# Changing a minibinder against a DUF460 protein

The target is the DUF460 domain-containing protein of a Candidatus Woesearchaeota archaeon.

Target sequence: MTGYRKQLIIGIDPGTTTAYAILSIDGQLITLKSSKQLKLDSIVRETHQEGIPLIVGTDRRKCPEMVSKFAAKTGATKAIPDYDLSGIEKNAVTKGFDAKNAHQKDALAAAFIAYKQYEALLKRIDKALIKEGKQELSEEVKSIVITKKISIKKAVNMIEESLPLVRSY

Starting binder sequence: MNKIEEKYKEYGNPYYALNYIYALAESDEEFEKEVEEFLDTLSKEEFKFFKKRYLVFPNGLKMDEIVLKAFKKREEKL

Structure prediction before any mutation:
């Protein structure tokens, strides 16, 4: 099955210089950018050129306004850490990536912490769907499970109940 | 071709298509007009299916409020 858009995990570090990182849900870095006076709408548009934003993260316990607005605009689920990430923790999760400045490092850390928060769930969803031969539902099931916080089985049932009963044609 | 129709054909999912178009819309009013125009092109059965598929996904966004309002307007024409 082709034609599904790639689902994305976004990390945003807002400020005078704003940075953002876009990951695939497999944890692969797609985009890492920073700019002075970067507008929310620019991040939203760039993100949708790459795929469907599923999760948006921050490196701060108190969620920045821009991250909340991104979530509200796109429908992405907010991933907020239990505490502000330290410089040591940010260095650890961003090791091996060439962030050009501290803002990019913070945005990348935000994205990877969000990825780590959901990695086990995303793998469990794929494993369950493979077992049932329903891999074509992967994107929709991940969206529903994460946004509505319901079981994989319930998400599959909701999706399948919305499909037509096709008998001919 | 209507922008929503193009994305709906591409994604195979009403919610994802509307999410994409909403993200690129210049205003909520422009988006609402585009949704209403698109829904008016659908047959009764096509509309029922589109609405049913969409309703799996909404989670209380501003986009959802606009779309649900447009669904109600289309239903009043049936």
């Amino acid at each position: 099955m082709t034609g599904y858009r790639k689902q994305l995990i976004i990390g945003i570090d807002p400020g005078t210089t704003t940075a953002y990182a876009i990951l695939s849900i497999d944890g692969q870095l797609i985009t890492l950018k920073s700019s002075k006076q970067l507008k929310l709408d620019s991040i939203v548009r760039e993100t949708h050129q790459e795929g469907i934003p599923l999760i948006v993260g921050t490196d701060r316990r108190k969620c920045p306004e821009m991250v909340s607005k991104f979530a509200a605009k796109t429908g992405a689920t907010k991933a907020i850490p239990d505490y502000d990430l330290s410089g040591i923790e940010k260095n650890a999760v961003t090791k091996g990536f060439d962030a050009k400045n501290a803002h990019q490092k913070d945005a990348l850390a935000a994205a990877f912490i969000a990825y780590k928060q959901y990695e086990a769930l995303l793998k469990r969803i794929d494993k369950a769907l493979i077992k049932e031969g329903k891999q074509e539902l992967s994107e929709e099931v991940k969206s529903i499970v994460i946004t509505k916080k319901i079981s994989i089985k319930k998400a599959v049932n909701m999706i399948e109940e919305s499909l037509p009963l096709v008998r001919s044609y | 071709m209507n922008k929503i129709e193009e994305k709906y054909k591409e994604y195979g999912n009403p919610y994802y298509a509307l999410n994409y178009i909403y993200a690129l819309a210049e205003s909520d009013e422009e988006f609402e007009k585009e949704v209403e125009e698109f829904l008016d092109t659908l047959s009764k059965e096509e509309f029922k299916f589109f609405k049913k598929r969409y309703l799996v996904f909404p989670n209380g966004l501003k986009m959802d409020e606009i779309v649900l309002k447009a669904f109600k307007k289309r239903e009043e024409k049936l």

All structures and effects here are computed rather than measured, with each effect coming from a comparison of predicted interfaces.

Candidate 1. T41S removes a methyl group from Thr41, in binder helix 3, which has no steady target contact. Bearing this substitution, the binder is predicted to bind less strongly. The model no longer places it confidently, a loss the contacts do not explain.

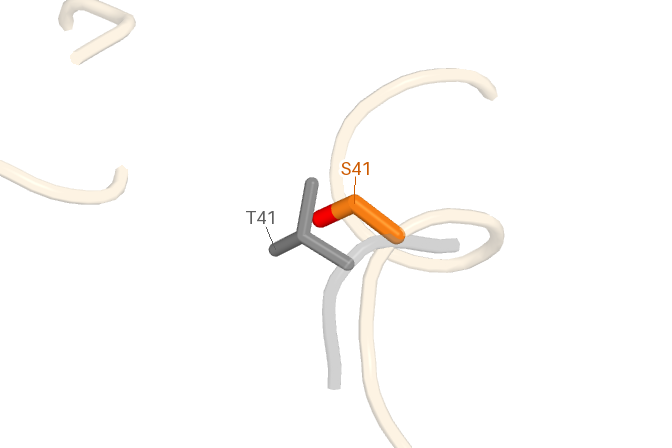
T41S with no target residue close enough to draw; close-ups show the old side chain in gray, the new in orange and target residues in blue. The close-ups each come from a single predicted structure, whose polar contacts are dashed; the text goes by what most predictions agree on, which may be fewer bonds.

Candidate 2. Y16L replaces Tyr16 in binder helix 2, which packs against target Ile52 and Glu139 and hydrogen bonds to the Glu139 backbone. The change seems to hurt predicted binding greatly. No reliable pose emerges, probably because leucine lacks both the broad ring and the hydroxyl.

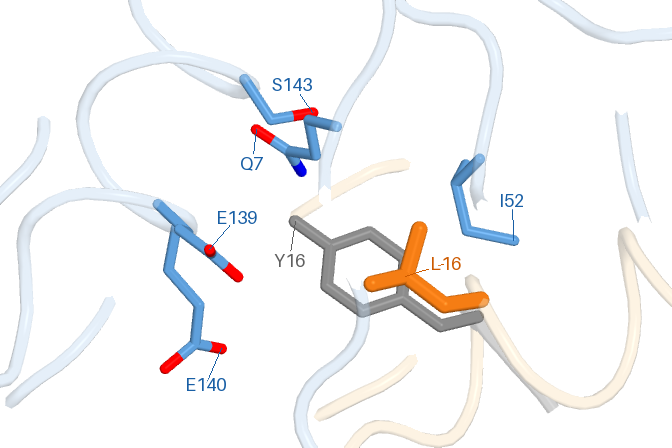
Y16L beside target Gln7, Ile52, Glu139, Glu140 and Ser143.

Candidate 3. L24Q alters Leu24 in binder helix 2, which rests against target Arg45 and hydrogen bonds to it through its own backbone. Set against the current lead, the variant is predicted to bind far more weakly. Its placement is uncertain. Glutamine has the same backbone, so the likely loss is leucine's nonpolar packing.

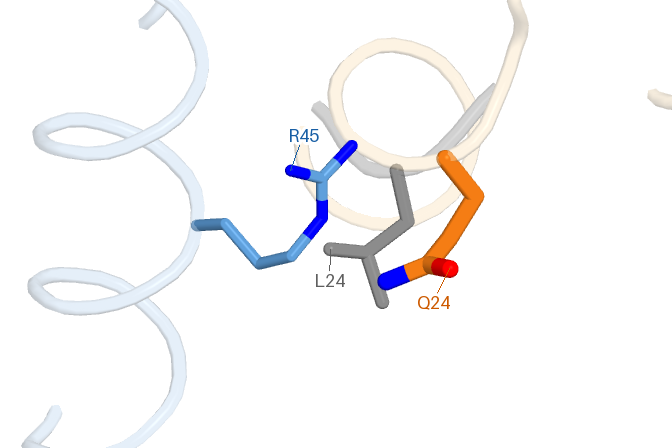
L24Q beside target Arg45.

Candidate 4. V56A trims Val56 in binder helix 4, which lies against target Ile144 and Met158. When introduced, it severely impairs predicted binding. The binder finds no dependable position, suggesting that alanine is too small to cover this hydrophobic patch.

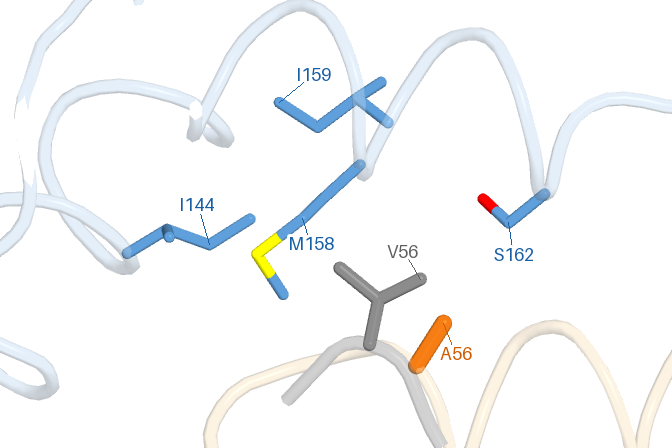
V56A with target Ile144, Met158, Ile159 and Ser162.

Candidate 5. I21G removes the side chain of Ile21, in binder helix 2, which makes no lasting target contact. With this substitution, the binder is predicted to bind much more strongly, and it becomes the current lead. Gly21 has no steady contact either. Elsewhere, binder Tyr11 gains packing against target Ile52 and the binder's Tyr22 backbone hydrogen bonds to target Lys73, while binder Leu61 leaves target Gly75. Removing bulk may let the helix settle differently against the target.

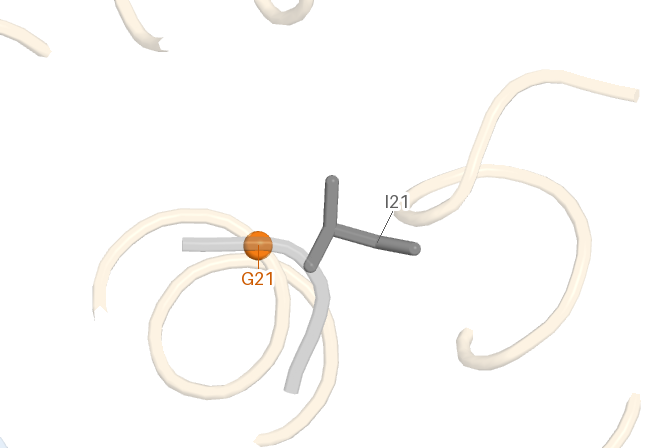
I21G, with no target residue near enough to draw.

Candidate 6. On the new lead, E10N replaces Glu10 in binder helix 1, which only grazes target Thr2, Gly3 and Tyr4. The change appears to hurt predicted binding. Asn10 holds no steady contact. Such faint contacts explain little, though asparagine is shorter, uncharged and generally less suited to a helix.

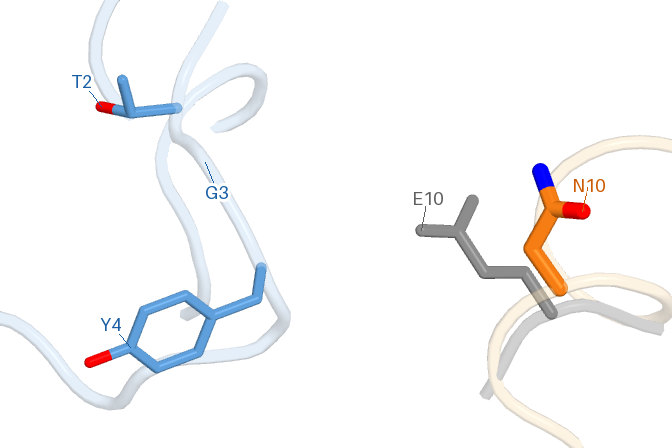
E10N near target Thr2, Gly3 and Tyr4.

Candidate 7. N19V alters Asn19 in binder helix 2, which hydrogen bonds to target His48 and the Thr74 backbone and also packs against Thr74. Compared with the current lead, the variant is expected to bind more weakly. Val19 touches both residues but forms neither hydrogen bond, so packing alone apparently falls short here.

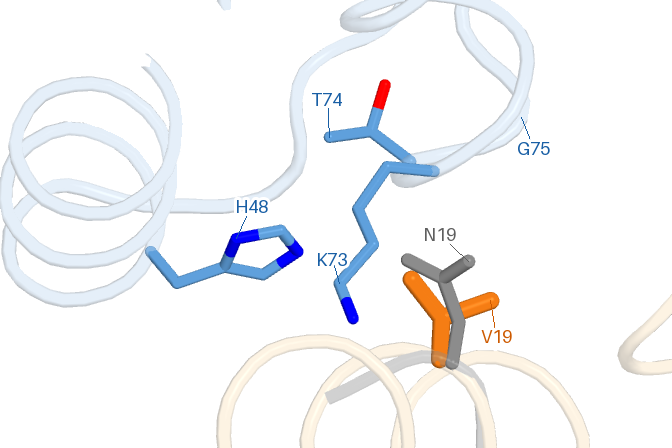
N19V with target His48, Lys73, Thr74 and Gly75.

Candidate 8. N13Y puts a large ring in place of Asn13, a binder loop residue that hydrogen bonds to target Glu140. In this binder, it sharply impairs predicted binding. The model cannot settle on a pose. Tyrosine is probably too long to reproduce the small amide's bond.

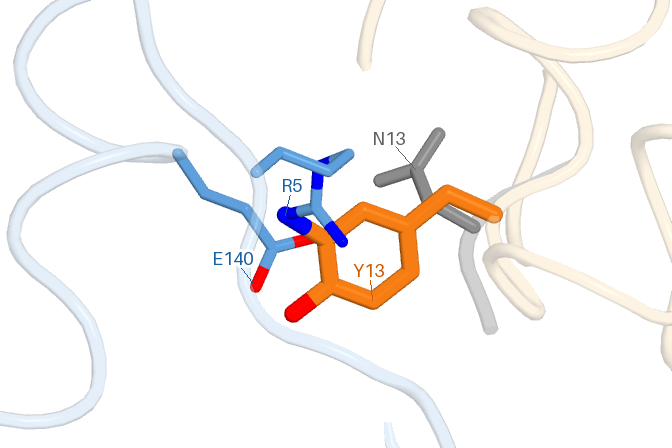
N13Y beside target Arg5 and Glu140.

Candidate 9. R53K replaces Arg53 in binder helix 4, which forms a salt bridge with target Glu140, hydrogen bonds to Ser162 and packs against Ser162 and Leu163. Carrying lysine, the binder is predicted to bind far less strongly. Its pose is unreliable despite the retained charge. Arginine's longer reach and multiple hydrogen bond donors may be needed to engage Glu140 and Ser162 together.

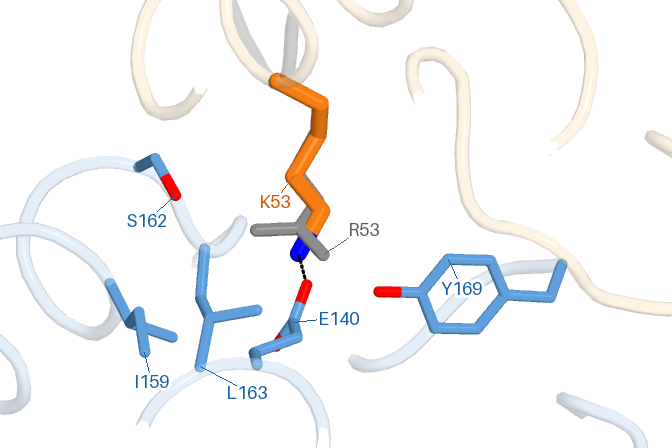
R53K with target Glu140, Ile159, Ser162, Leu163 and Tyr169.

Candidate 10. F57R swaps out Phe57 in binder helix 4, whose ring lies against target Glu140 and Ile144. The change seems to hurt modelled binding badly. No convincing complex forms. Although arginine could in principle pair with Glu140, this spot apparently prefers a flat, nonpolar surface.

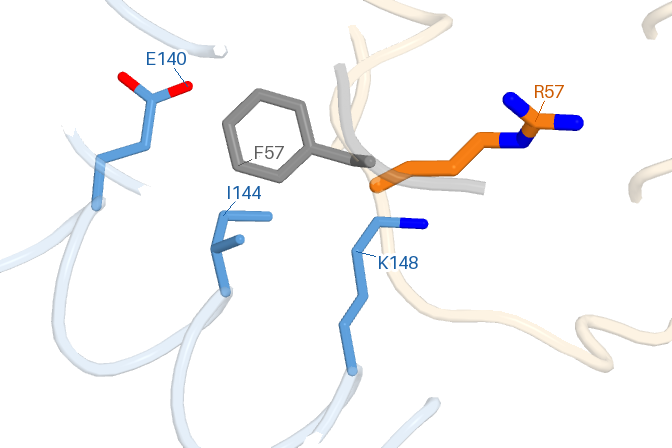
F57R beside target Glu140, Ile144 and Lys148.

Candidate 11. M63K adds a charge at Met63, in binder helix 5, which has no stable contact with the target. Against the current lead, the variant is predicted to bind tighter, so it takes over, carrying I21G + M63K. Lys63 also stays off the target. Binder Ala23 shifts from target His48 to Thr74, binder Leu24 gains His48, and binder Asn19 loses both hydrogen bonds, which therefore seem dispensable in this arrangement. The effect looks indirect, and the contacts do not reveal how lysine causes it.

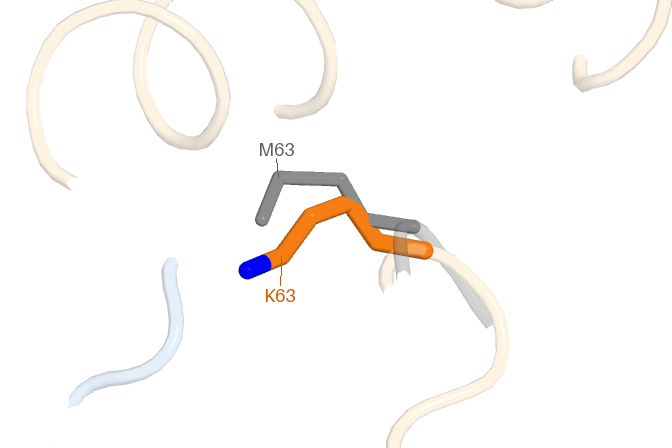
M63K, with no target residue within drawing range.

Candidate 12. R53L removes the charge from binder Arg53, which still links target Glu140, Ser162 and Leu163 in the new lead. Once introduced, it greatly impairs predicted binding. Leu53 keeps only the packing against Leu163. Binder Tyr16 gains a hydrogen bond to target Gln7 and binder Phe57 reaches target Ser143, but these apparently cannot make up for the lost salt bridge and Ser162 bond.

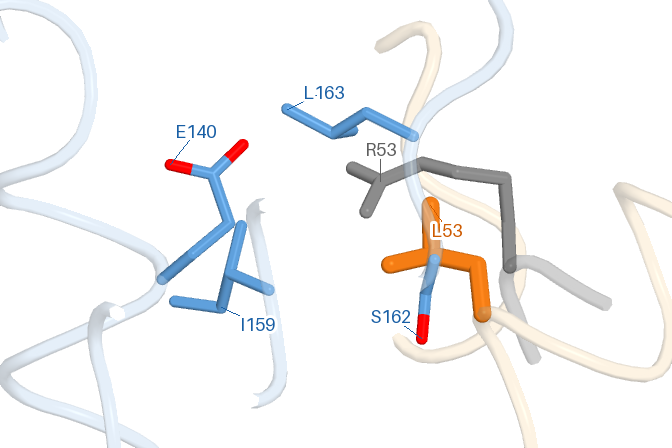
R53L with target Glu140, Ile159, Ser162 and Leu163.

Candidate 13. R53I places a branched, nonpolar side chain at the same binder position, facing target Glu140, Ser162 and Leu163. With isoleucine, the binder is expected to bind much less strongly. It has no trustworthy pose. Taken together, lysine, leucine and isoleucine suggest that neither charge nor packing alone replaces arginine.

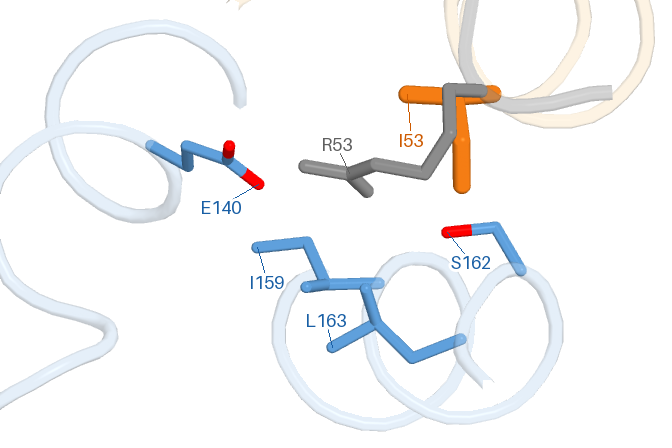
R53I laid onto the earlier design's pose, with target Glu140, Ile159, Ser162 and Leu163.

Candidate 14. A23Y enlarges Ala23 in binder helix 2, which now sits against target Thr74. The change looks very harmful to predicted binding. The binder's position becomes uncertain, plausibly because the ring cannot fit where the helix approaches the target so closely.

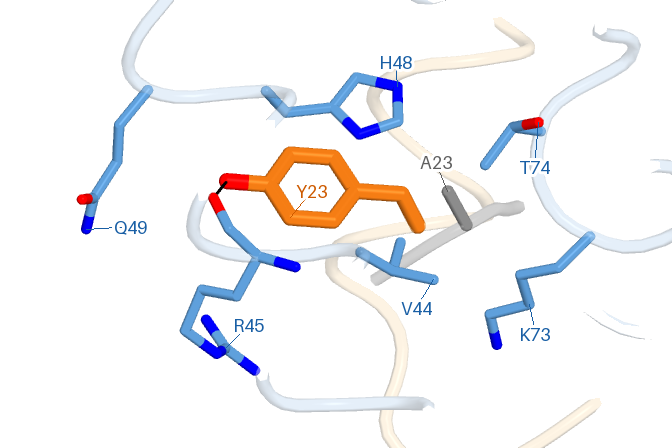
A23Y among target Val44, Arg45, His48, Gln49, Lys73 and Thr74.

Candidate 15. Y16L returns, this time on the current lead. Here binder Tyr16 packs against target Arg5, Ile52 and Ser143, and hydrogen bonds to Ser143 and the Glu139 backbone. Beside that lead, the variant is predicted to bind far more weakly. Again the model cannot place it with confidence, suggesting that tyrosine's mix of packing and hydrogen bonding matters in both backgrounds.

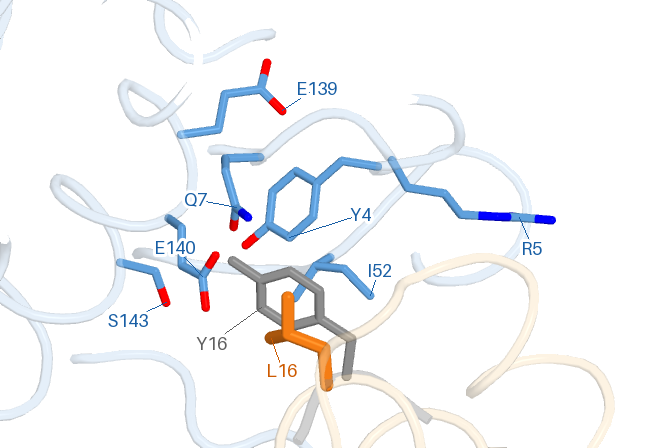
Y16L with target Tyr4, Arg5, Gln7, Ile52, Glu139, Glu140 and Ser143.

Candidate 16. A25E alters Ala25, in the binder loop after helix 2, whose backbone hydrogen bonds to target Lys73. In this design, it heavily impairs predicted binding. No clear pose results. Glutamate might seem a natural partner for lysine, but its bulk or charge may disturb the close backbone approach.

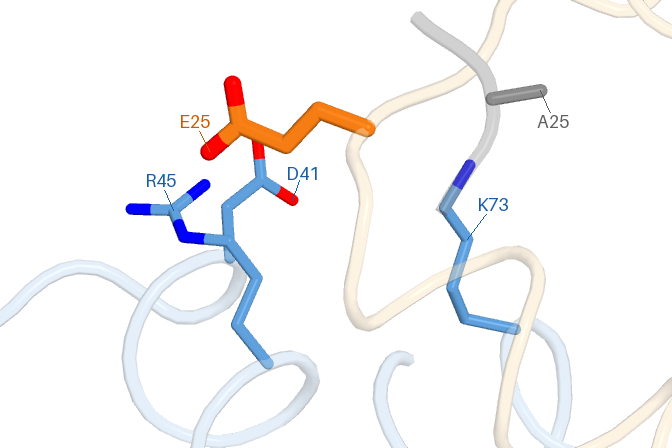
A25E laid onto the earlier design's pose, with target Asp41, Arg45 and Lys73.

Candidate 17. Y20N shrinks Tyr20 in binder helix 2, which packs against target His48. Bearing asparagine, the binder is predicted to bind less strongly. Asn20 still touches His48, but binder Leu24 no longer does. The aromatic ring probably covers the histidine better and helps hold its neighbor in place.

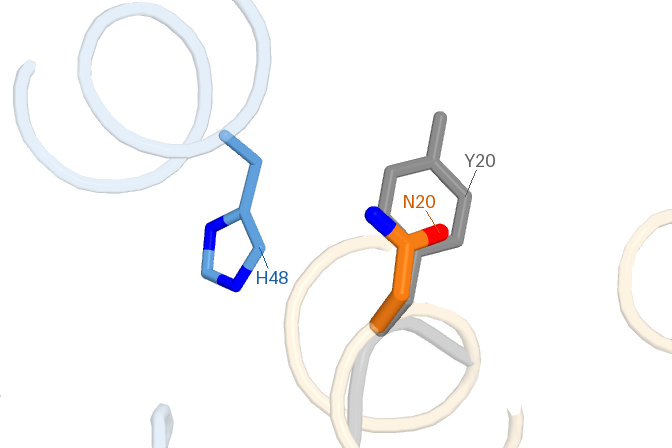
Y20N beside target His48.

The best design overall is candidate 11, I21G + M63K. It has a confidently modelled interface and is predicted to bind far better than the starting binder.

Final binder sequence: MNKIEEKYKEYGNPYYALNYGYALAESDEEFEKEVEEFLDTLSKEEFKFFKKRYLVFPNGLKKDEIVLKAFKKREEKL

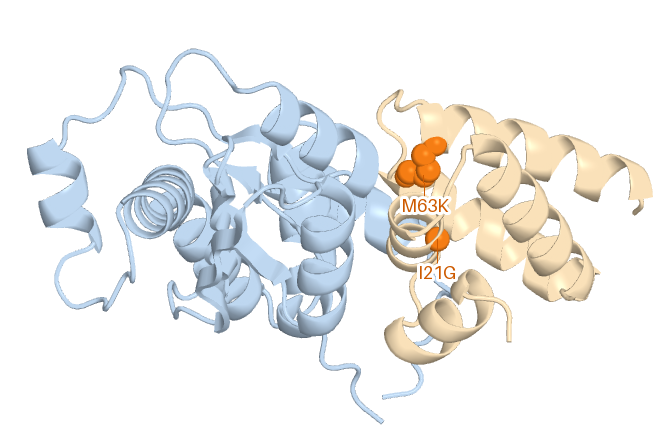
The whole final complex, with the target in pale blue, the binder in pale orange and the positions changed from the start as orange spheres.

Against this target, the predictions favor an interface carried mainly by binder helices 2 and 4. In helix 2, they favor tyrosine at 16 for packing and hydrogen bonding around target Ile52, Glu139 and Ser143, a ring at 20 against target His48, and nonpolar leucine at 24 against target Arg45 and His48. Binder positions 23 and 25, facing target Thr74 and Lys73, fare best as small alanines.

In helix 4, they favor arginine at 53 to link target Glu140 and Ser162, with hydrophobic valine at 56 and phenylalanine at 57 covering target Ile144 and its neighbors. The small amide of binder Asn13 gives target Glu140 a second polar partner. Away from direct contact, the binder is predicted to benefit from glycine at 21 and lysine at 63, and from keeping Thr41.

The predictions argue against adding bulk at binder positions 13, 23 and 25, shrinking the side chains at 10, 16, 20 and 56, trading hydrogen bonds for packing alone at 19 and 53, and making 24 or 57 polar. They also discourage choosing by charge alone, since even lysine does not stand in for binder Arg53.